Researcher: The target is a BolA-like protein from Betaproteobacteria: MKPTPEALLQRLKQHFPDAHITVQDDSHHHRGHAGAAGGAGHFAVTLVSPVFAGLPTVRRHRLVYDAVADWMPHRIHALSIRAEVPGN

The starting nanobody is: EVKLVESGGGLVQPGGSLRLSCAASGSGFIIKAMGWYRQTPGKQRDLVADITSGGSTDYGDSVKGRFTISRDNTKNTVYLQMNSLKPEDTAVYYCYGEINEGVVYWGQGTQVTVSS

Modelled complex:
């Protein structure tokens, strides 16, 4: 049973309280297809946080999926991540 | 779509060794990092080890010195050599992979049981 976008947002805010976060449910399987194989979802997330400063992209992404590792693979099948440092 | 398949789990006595494999299959992707998490009953899922395409490795504190992650770039496969296994290493081991521009996939897990 996949999380709602709101549940994922709340989990990410707990782990990244200073972040601006967007969550999008990209699961094609959310269309109610009979496959039911889509017990897990595909989400796209963007996080903008100073916590990523000084990290290579791969390490930024690891911080993000550490926060939801307990949902893998049965609730979240795939996670698309943009992890950015606040600009200016 | 990318699929990750773990293998090599099983039952082993304390002090023994196992080697886990995780293969990424599919087409049109570049592996940026691969690694392992494990789920112990009643506990949160913990990072075991990962390795980047550039060869940088990271290990969980409880496995440093006992586990070694390696990769075979030609096969999109990572290996986890687990030595000096202890009962507390008993867990389901999940492979993960980051591909392309930040897309992360997980495998279905393989059981490792360390018991006499």
């Amino acid at each position: 049973m996949k999380p709602t976008p709101e549940a994922l947002l709340q989990r990410l805010k707990q782990h990244f309280p200073d972040a601006h976060i967007t969550v999008q449910d990209d699961s094609h399987h959310h269309r109610g297809h009979a496959g039911a194989a889509g017990g897990a979802g595909h989400f796209a997330v963007t996080l903008v946080s100073p916590v990523f400063a000084g990290l290579p992209t791969v390490r930024r992404h690891r911080l993000v999926y550490d926060a939801v590792a307990d949902w893998m693979p049965h609730r979240i099948h795939a996670l698309s991540i943009r992890a950015e440092v606040p600009g200016n | 779509e990318v699929k990750l398949v773990e293998s090599g789990g099983g039952l082993v006595q304390p002090g023994g060794s196992l080697r886990l494999s995780c293969a990424a299959s599919g087409s049109g992707f570049i592996i940026k990092a691969m690694g392992w998490y494990r789920q112990t009953p009643g506990k949160q899922r913990d990072l075991v080890a990962d390795i980047t395409s550039g060869g940088s490795t990271d290990y969980g504190d409880s496995v440093k010195g006992r586990f070694t992650i390696s990769r075979d770039n030609t096969k999109n496969t990572v290996y986890l050599q687990m030595n000096s296994l202890k009962p507390e290493d008993t867990a389901v081991y999940y492979c993960y992979g980051e591909i392309n521009e930040g897309v992360v996939y997980w495998g279905q897990g393989t059981q490792v049981t360390v018991s006499s």

Where do they meet?

Modeller: The site spans a helical face of the target, including Arg59, His61, Arg62 and Tyr65, nearby loops, and a strand from Ala78 to Ile81 that pairs with the nanobody's CDR3. Numbering is sequential along each chain, not an antibody scheme. All structures and binding changes here are predicted, not measured.

Researcher: What happens with nanobody aspartate 50 to glutamate and tyrosine 96 to isoleucine?

Modeller: Asp50, in CDR2, forms salt bridges with target Arg59 and Arg62; Tyr96, in CDR3, packs against and hydrogen-bonds to target Tyr65. The variant scores above the start and becomes the incumbent, the base for further edits. Glu50 keeps both bridges and bonds to Tyr65, perhaps compensating for Ile96, which only packs there. Nanobody Val103 loses its packing against target Ser80.

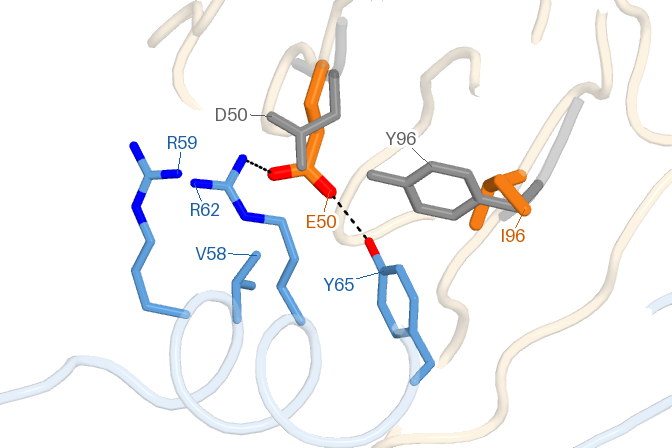
Aspartate 50 to glutamate and tyrosine 96 to isoleucine, with old side chains gray, new ones orange, and target Arg59, Arg62 and Tyr65 blue. Here and below, any dashes link polar atoms that lie close in one sampled model; a bond that most other predictions lack is treated as absent in the text.

Researcher: And valine 104 to proline with tyrosine 105 to phenylalanine?

Modeller: In CDR3, Val104 touches target Tyr65 and pairs backbones with Leu79, while Tyr105 rests on target Ala78. This scores far below the incumbent. No reliable pose emerges, but proline lacks a backbone NH and may disrupt the pairing.

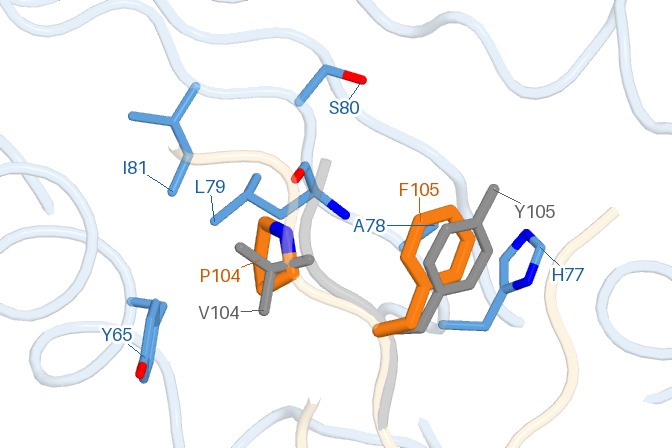
Valine 104 to proline and tyrosine 105 to phenylalanine, overlaid on the incumbent's pose by target Tyr65, Ala78 and Leu79.

Researcher: Glycine 102 to leucine and valine 103 to leucine?

Modeller: Gly102 shares a backbone hydrogen bond with target Ile81; Val103 grazes target Leu79 and Ser80. The pair is predicted to destabilize the complex greatly. The bond survives, Leu103 meets Ser80 and nanobody Trp106 gains a backbone bond to target His77, but nanobody Glu98 stops packing against target His61. Losing glycine's flexibility may strain the loop.

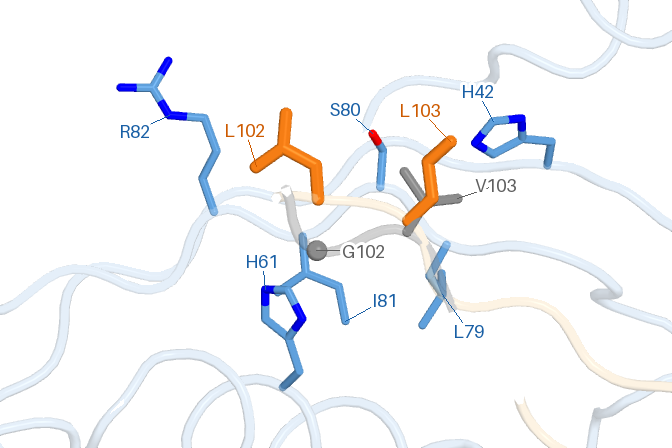
Glycine 102 and valine 103, each to leucine, beside target Ser80 and Ile81.

Researcher: What about glutamate 50 to aspartate and glutamate 98 to aspartate?

Modeller: Glu50 engages target Arg59, Arg62 and Tyr65; Glu98, in CDR3, touches and hydrogen-bonds to target His61. This scores above the incumbent, and both edits carry forward. Asp50 keeps the bridges without the Tyr65 bond, and Asp98 keeps both His61 contacts. Shorter side chains may cost less to hold still.

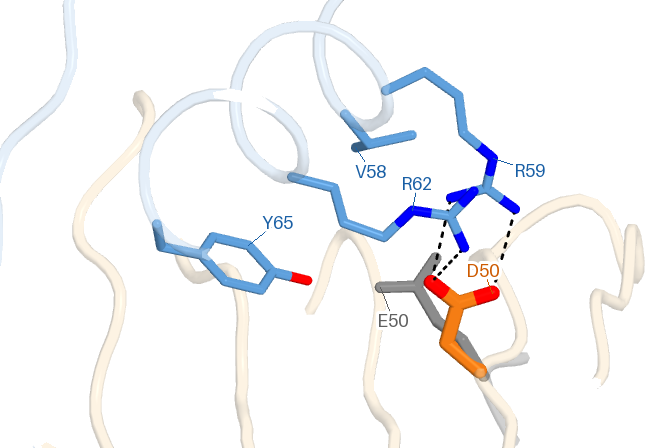
Glutamate 50 to aspartate, near target Arg59, Arg62 and Tyr65.

Researcher: Glycine 102 to proline with tyrosine 105 to leucine?

Modeller: Gly102 bonds to target Ile81, and Tyr105 lies against target Ala78. The variant falls far below the incumbent. Both contacts persist, so they don't explain the drop.

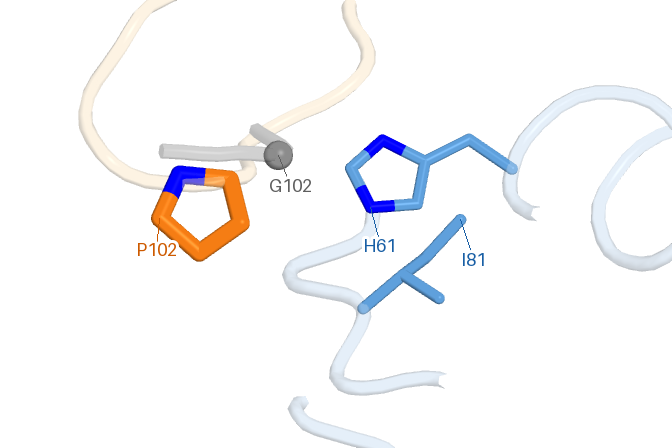
Glycine 102 to proline, near target His61 and Ile81.

Researcher: Glycine 102 to tyrosine and valine 103 to tyrosine?

Modeller: Gly102 pairs with target Ile81, while Val103 skims the same strand. This is predicted to destabilize the complex. Tyr102 keeps the bond and reaches target Arg82, and Tyr103 lies against target Ser80, so the cost may lie in loop shape.

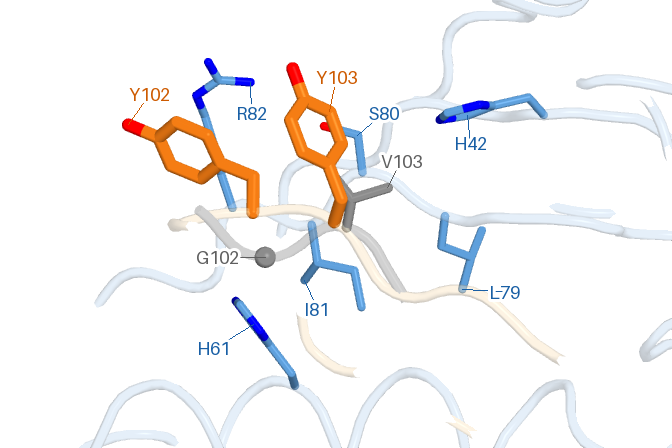
Glycine 102 and valine 103, each to tyrosine, along target Ser80, Ile81 and Arg82.

Researcher: How about aspartate 58 to glutamine and valine 104 to leucine?

Modeller: Asp58, in CDR2, bridges to target Arg62; Val104 contacts target Tyr65 and Leu79. The result scores far below the incumbent. Without a dependable pose, lost charge and poor fit remain guesses.

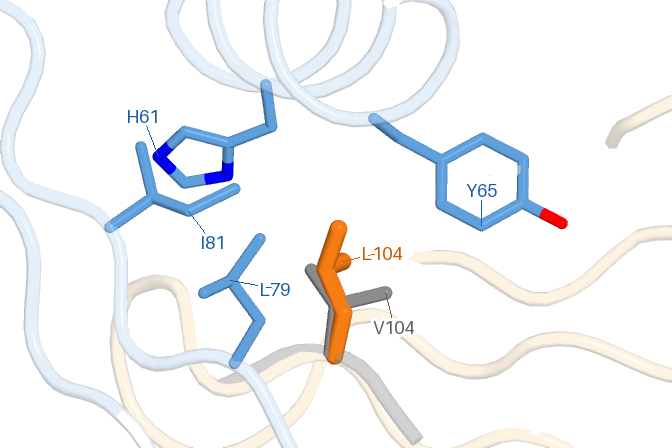
Valine 104 to leucine, near target Tyr65, Leu79 and Ile81.

Researcher: Aspartate 50 to tyrosine and valine 103 to histidine?

Modeller: Asp50 bridges target Arg59 and Arg62, and Val103 brushes the target strand. Together they score below the incumbent. His103 hydrogen-bonds to target Ser80, but Tyr50 merely leans on Arg62. Losing the salt bridges probably outweighs the gain.

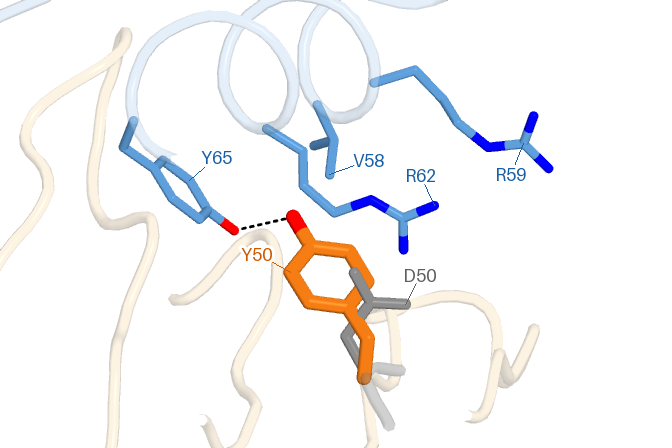
Aspartate 50 to tyrosine, facing target Arg59 and Arg62.

Researcher: Glycine 102 to asparagine and valine 103 to asparagine?

Modeller: Gly102 holds target Ile81 through the backbone; Val103 hardly reaches target Ser80. The edits are predicted to destabilize the complex. Asn102 adds packing against target His61 and Ile81, and Asn103 bonds to Ser80, suggesting that extra contacts don't repay losing glycine.

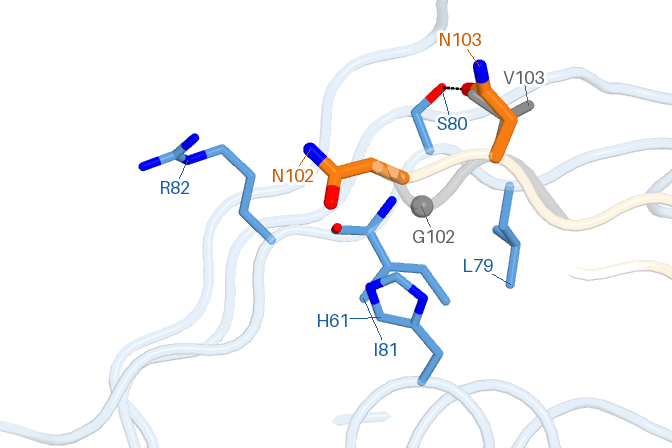
Glycine 102 and valine 103, each to asparagine, by target His61, Ser80 and Ile81.

Researcher: Aspartate 50 to glutamate with aspartate 98 to tyrosine?

Modeller: Asp50 pairs with both target arginines, and Asp98 bonds to target His61. This variant scores far below the incumbent. Glu50 now bridges only Arg62, while Tyr98 covers target Val58 and His61 without the hydrogen bond. Either polar loss could matter.

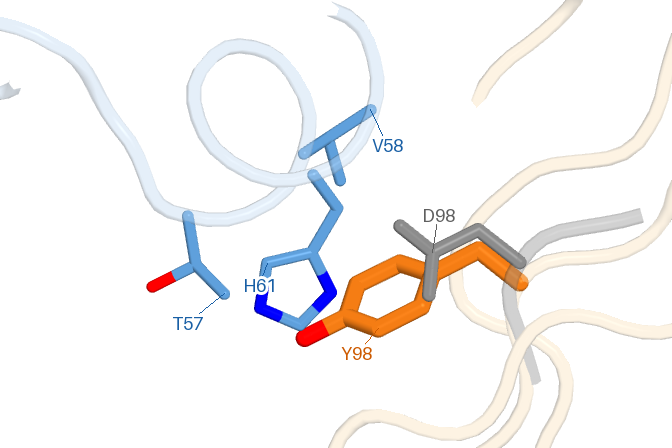
Aspartate 98 to tyrosine, beside target Val58 and His61.

Researcher: Serine 56 to glutamine and valine 104 to isoleucine?

Modeller: Ser56, in CDR2, grazes target Arg59; Val104 touches target Tyr65 and bonds to Leu79. The pair is predicted to stabilize the complex, and both edits enter the incumbent. Gln56 stays peripheral, whereas Ile104 keeps valine's contacts and adds packing against target Leu79 and Ile81. Fuller hydrophobic packing is the likelier cause, though neither edit is isolated.

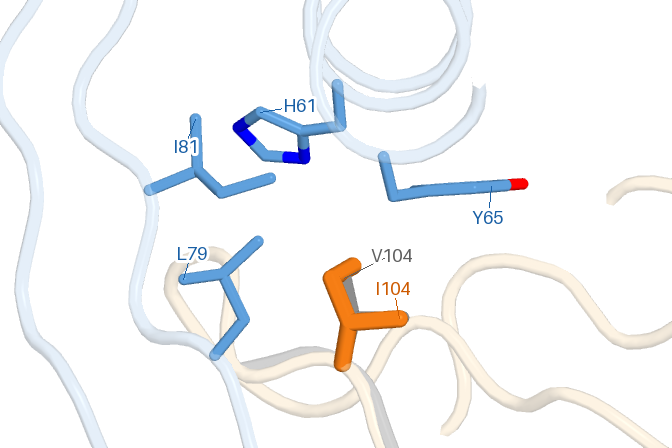
Valine 104 to isoleucine, among target Tyr65, Leu79 and Ile81.

Researcher: What of threonine 52 to proline and aspartate 58 to glutamine?

Modeller: Thr52, in CDR2, lightly touches target Val58 and Arg59; nanobody Asp58 bridges target Arg62. This scores below the incumbent. Pro52 stays marginal, Gln58 meets Arg59 and hydrogen-bonds to Arg62, and nanobody Tyr37 loses packing against target Asp66. A neutral amide may be a poor substitute for the charge.

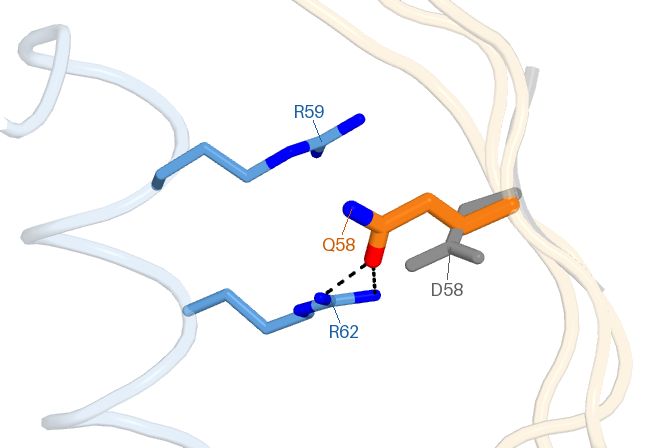
Aspartate 58 to glutamine, near target Arg59 and Arg62.

Researcher: Aspartate 98 to leucine and isoleucine 104 to valine?

Modeller: Asp98 bonds to target His61, and Ile104 nestles among target Tyr65, Leu79 and Ile81. The variant is predicted to destabilize the complex. Leu98 touches target Val58 and His61 without bonding, and Val104 gives up the Leu79 and Ile81 packing. Both losses plausibly contribute.

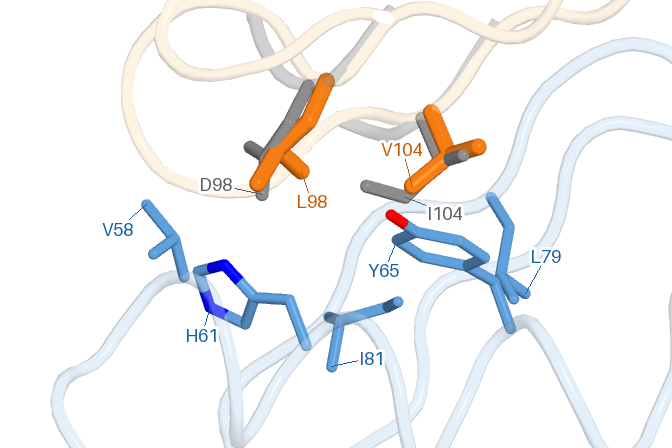
Isoleucine 104 to valine and aspartate 98 to leucine, by target His61, Tyr65 and Ile81.

Researcher: Isoleucine 96 to leucine with tyrosine 105 to histidine?

Modeller: Ile96 sits against target Tyr65, and Tyr105 against target Ala78. This lands far below the incumbent. The replacements keep those partners, leaving the result unexplained by contacts.

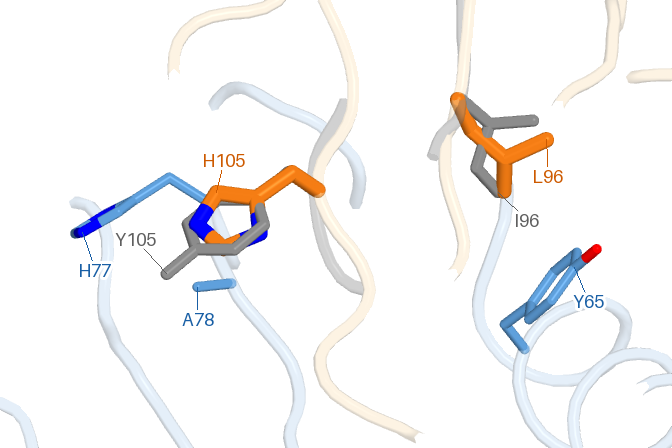
Tyrosine 105 to histidine and isoleucine 96 to leucine, near target Tyr65 and Ala78.

Researcher: Isoleucine 96 to phenylalanine and isoleucine 104 to leucine?

Modeller: Both isoleucines touch target Tyr65, and Ile104 also meets target Leu79 and Ile81. The edits are predicted to destabilize the complex strongly. Phe96 finds no stable partner, and Leu104 keeps its bond to Leu79 but no longer packs there. Nanobody Trp106 gains contacts with target Ile76 and His77, while nanobody Tyr37 loses packing against target Asp66, suggesting a shifted fit.

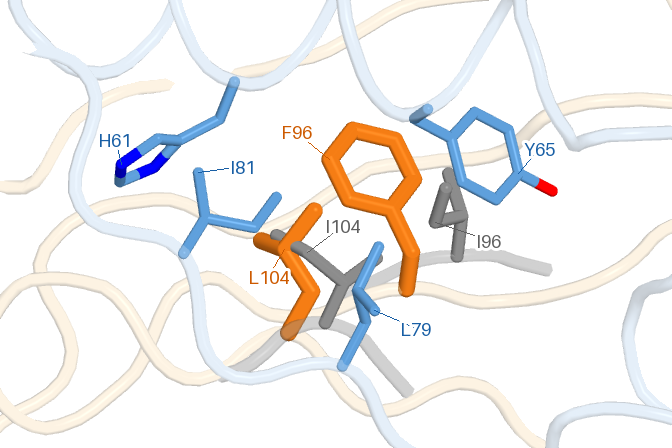
Isoleucine 104 to leucine and isoleucine 96 to phenylalanine, around target Tyr65 and Leu79.

Researcher: Glycine 102 to phenylalanine and isoleucine 104 to methionine?

Modeller: Gly102 bonds to target Ile81; Ile104 lies against target Tyr65, Leu79 and Ile81. The variant scores far below the incumbent. Both backbone bonds remain, but Met104 trades Leu79 packing for target His61. Nanobody Asp50 loses its bridge to target Arg59, and nanobody Tyr37 and Asp98 lose some packing, so the larger residues may displace the interface.

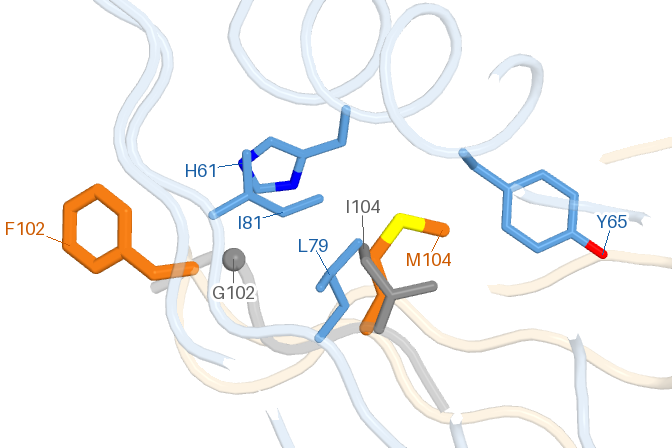
Isoleucine 104 to methionine and glycine 102 to phenylalanine, near target His61, Leu79 and Ile81.

Researcher: Which design is best overall?

Modeller: The incumbent carrying Gln56, Ile96, Asp98 and Ile104, with Asp50 restored. It scores far above the start, with a confidently predicted interface: EVKLVESGGGLVQPGGSLRLSCAASGSGFIIKAMGWYRQTPGKQRDLVADITSGGQTDYGDSVKGRFTISRDNTKNTVYLQMNSLKPEDTAVYYCIGDINEGVIYWGQGTQVTVSS

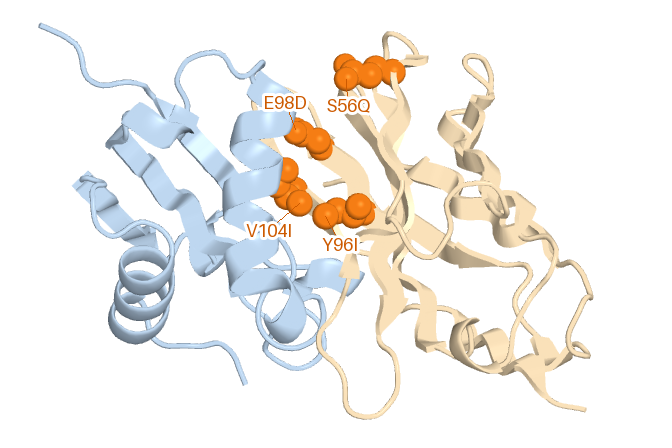
The final complex, with the target pale blue, the nanobody pale orange and side chains differing from the start as orange spheres.

Researcher: What does this target want from a binder?

Modeller: The predictions favor aspartates at nanobody positions 50 and 58 facing the target's arginines, and another at 98 bonding to target His61. They favor isoleucines at 96 and 104 around target Tyr65, backbone pairing from Gly102 and Ile104 to the target strand, and Tyr105 over target Ala78. Nanobody framework residues Tyr37, Arg45, Tyr94 and Trp106, never edited, contact the helix and adjoining loop.

They disfavor neutralizing those acids, replacing Gly102 or Tyr105, or substituting leucine or bulkier residues for those isoleucines. Because the edits come in pairs, each single-position preference remains an inference.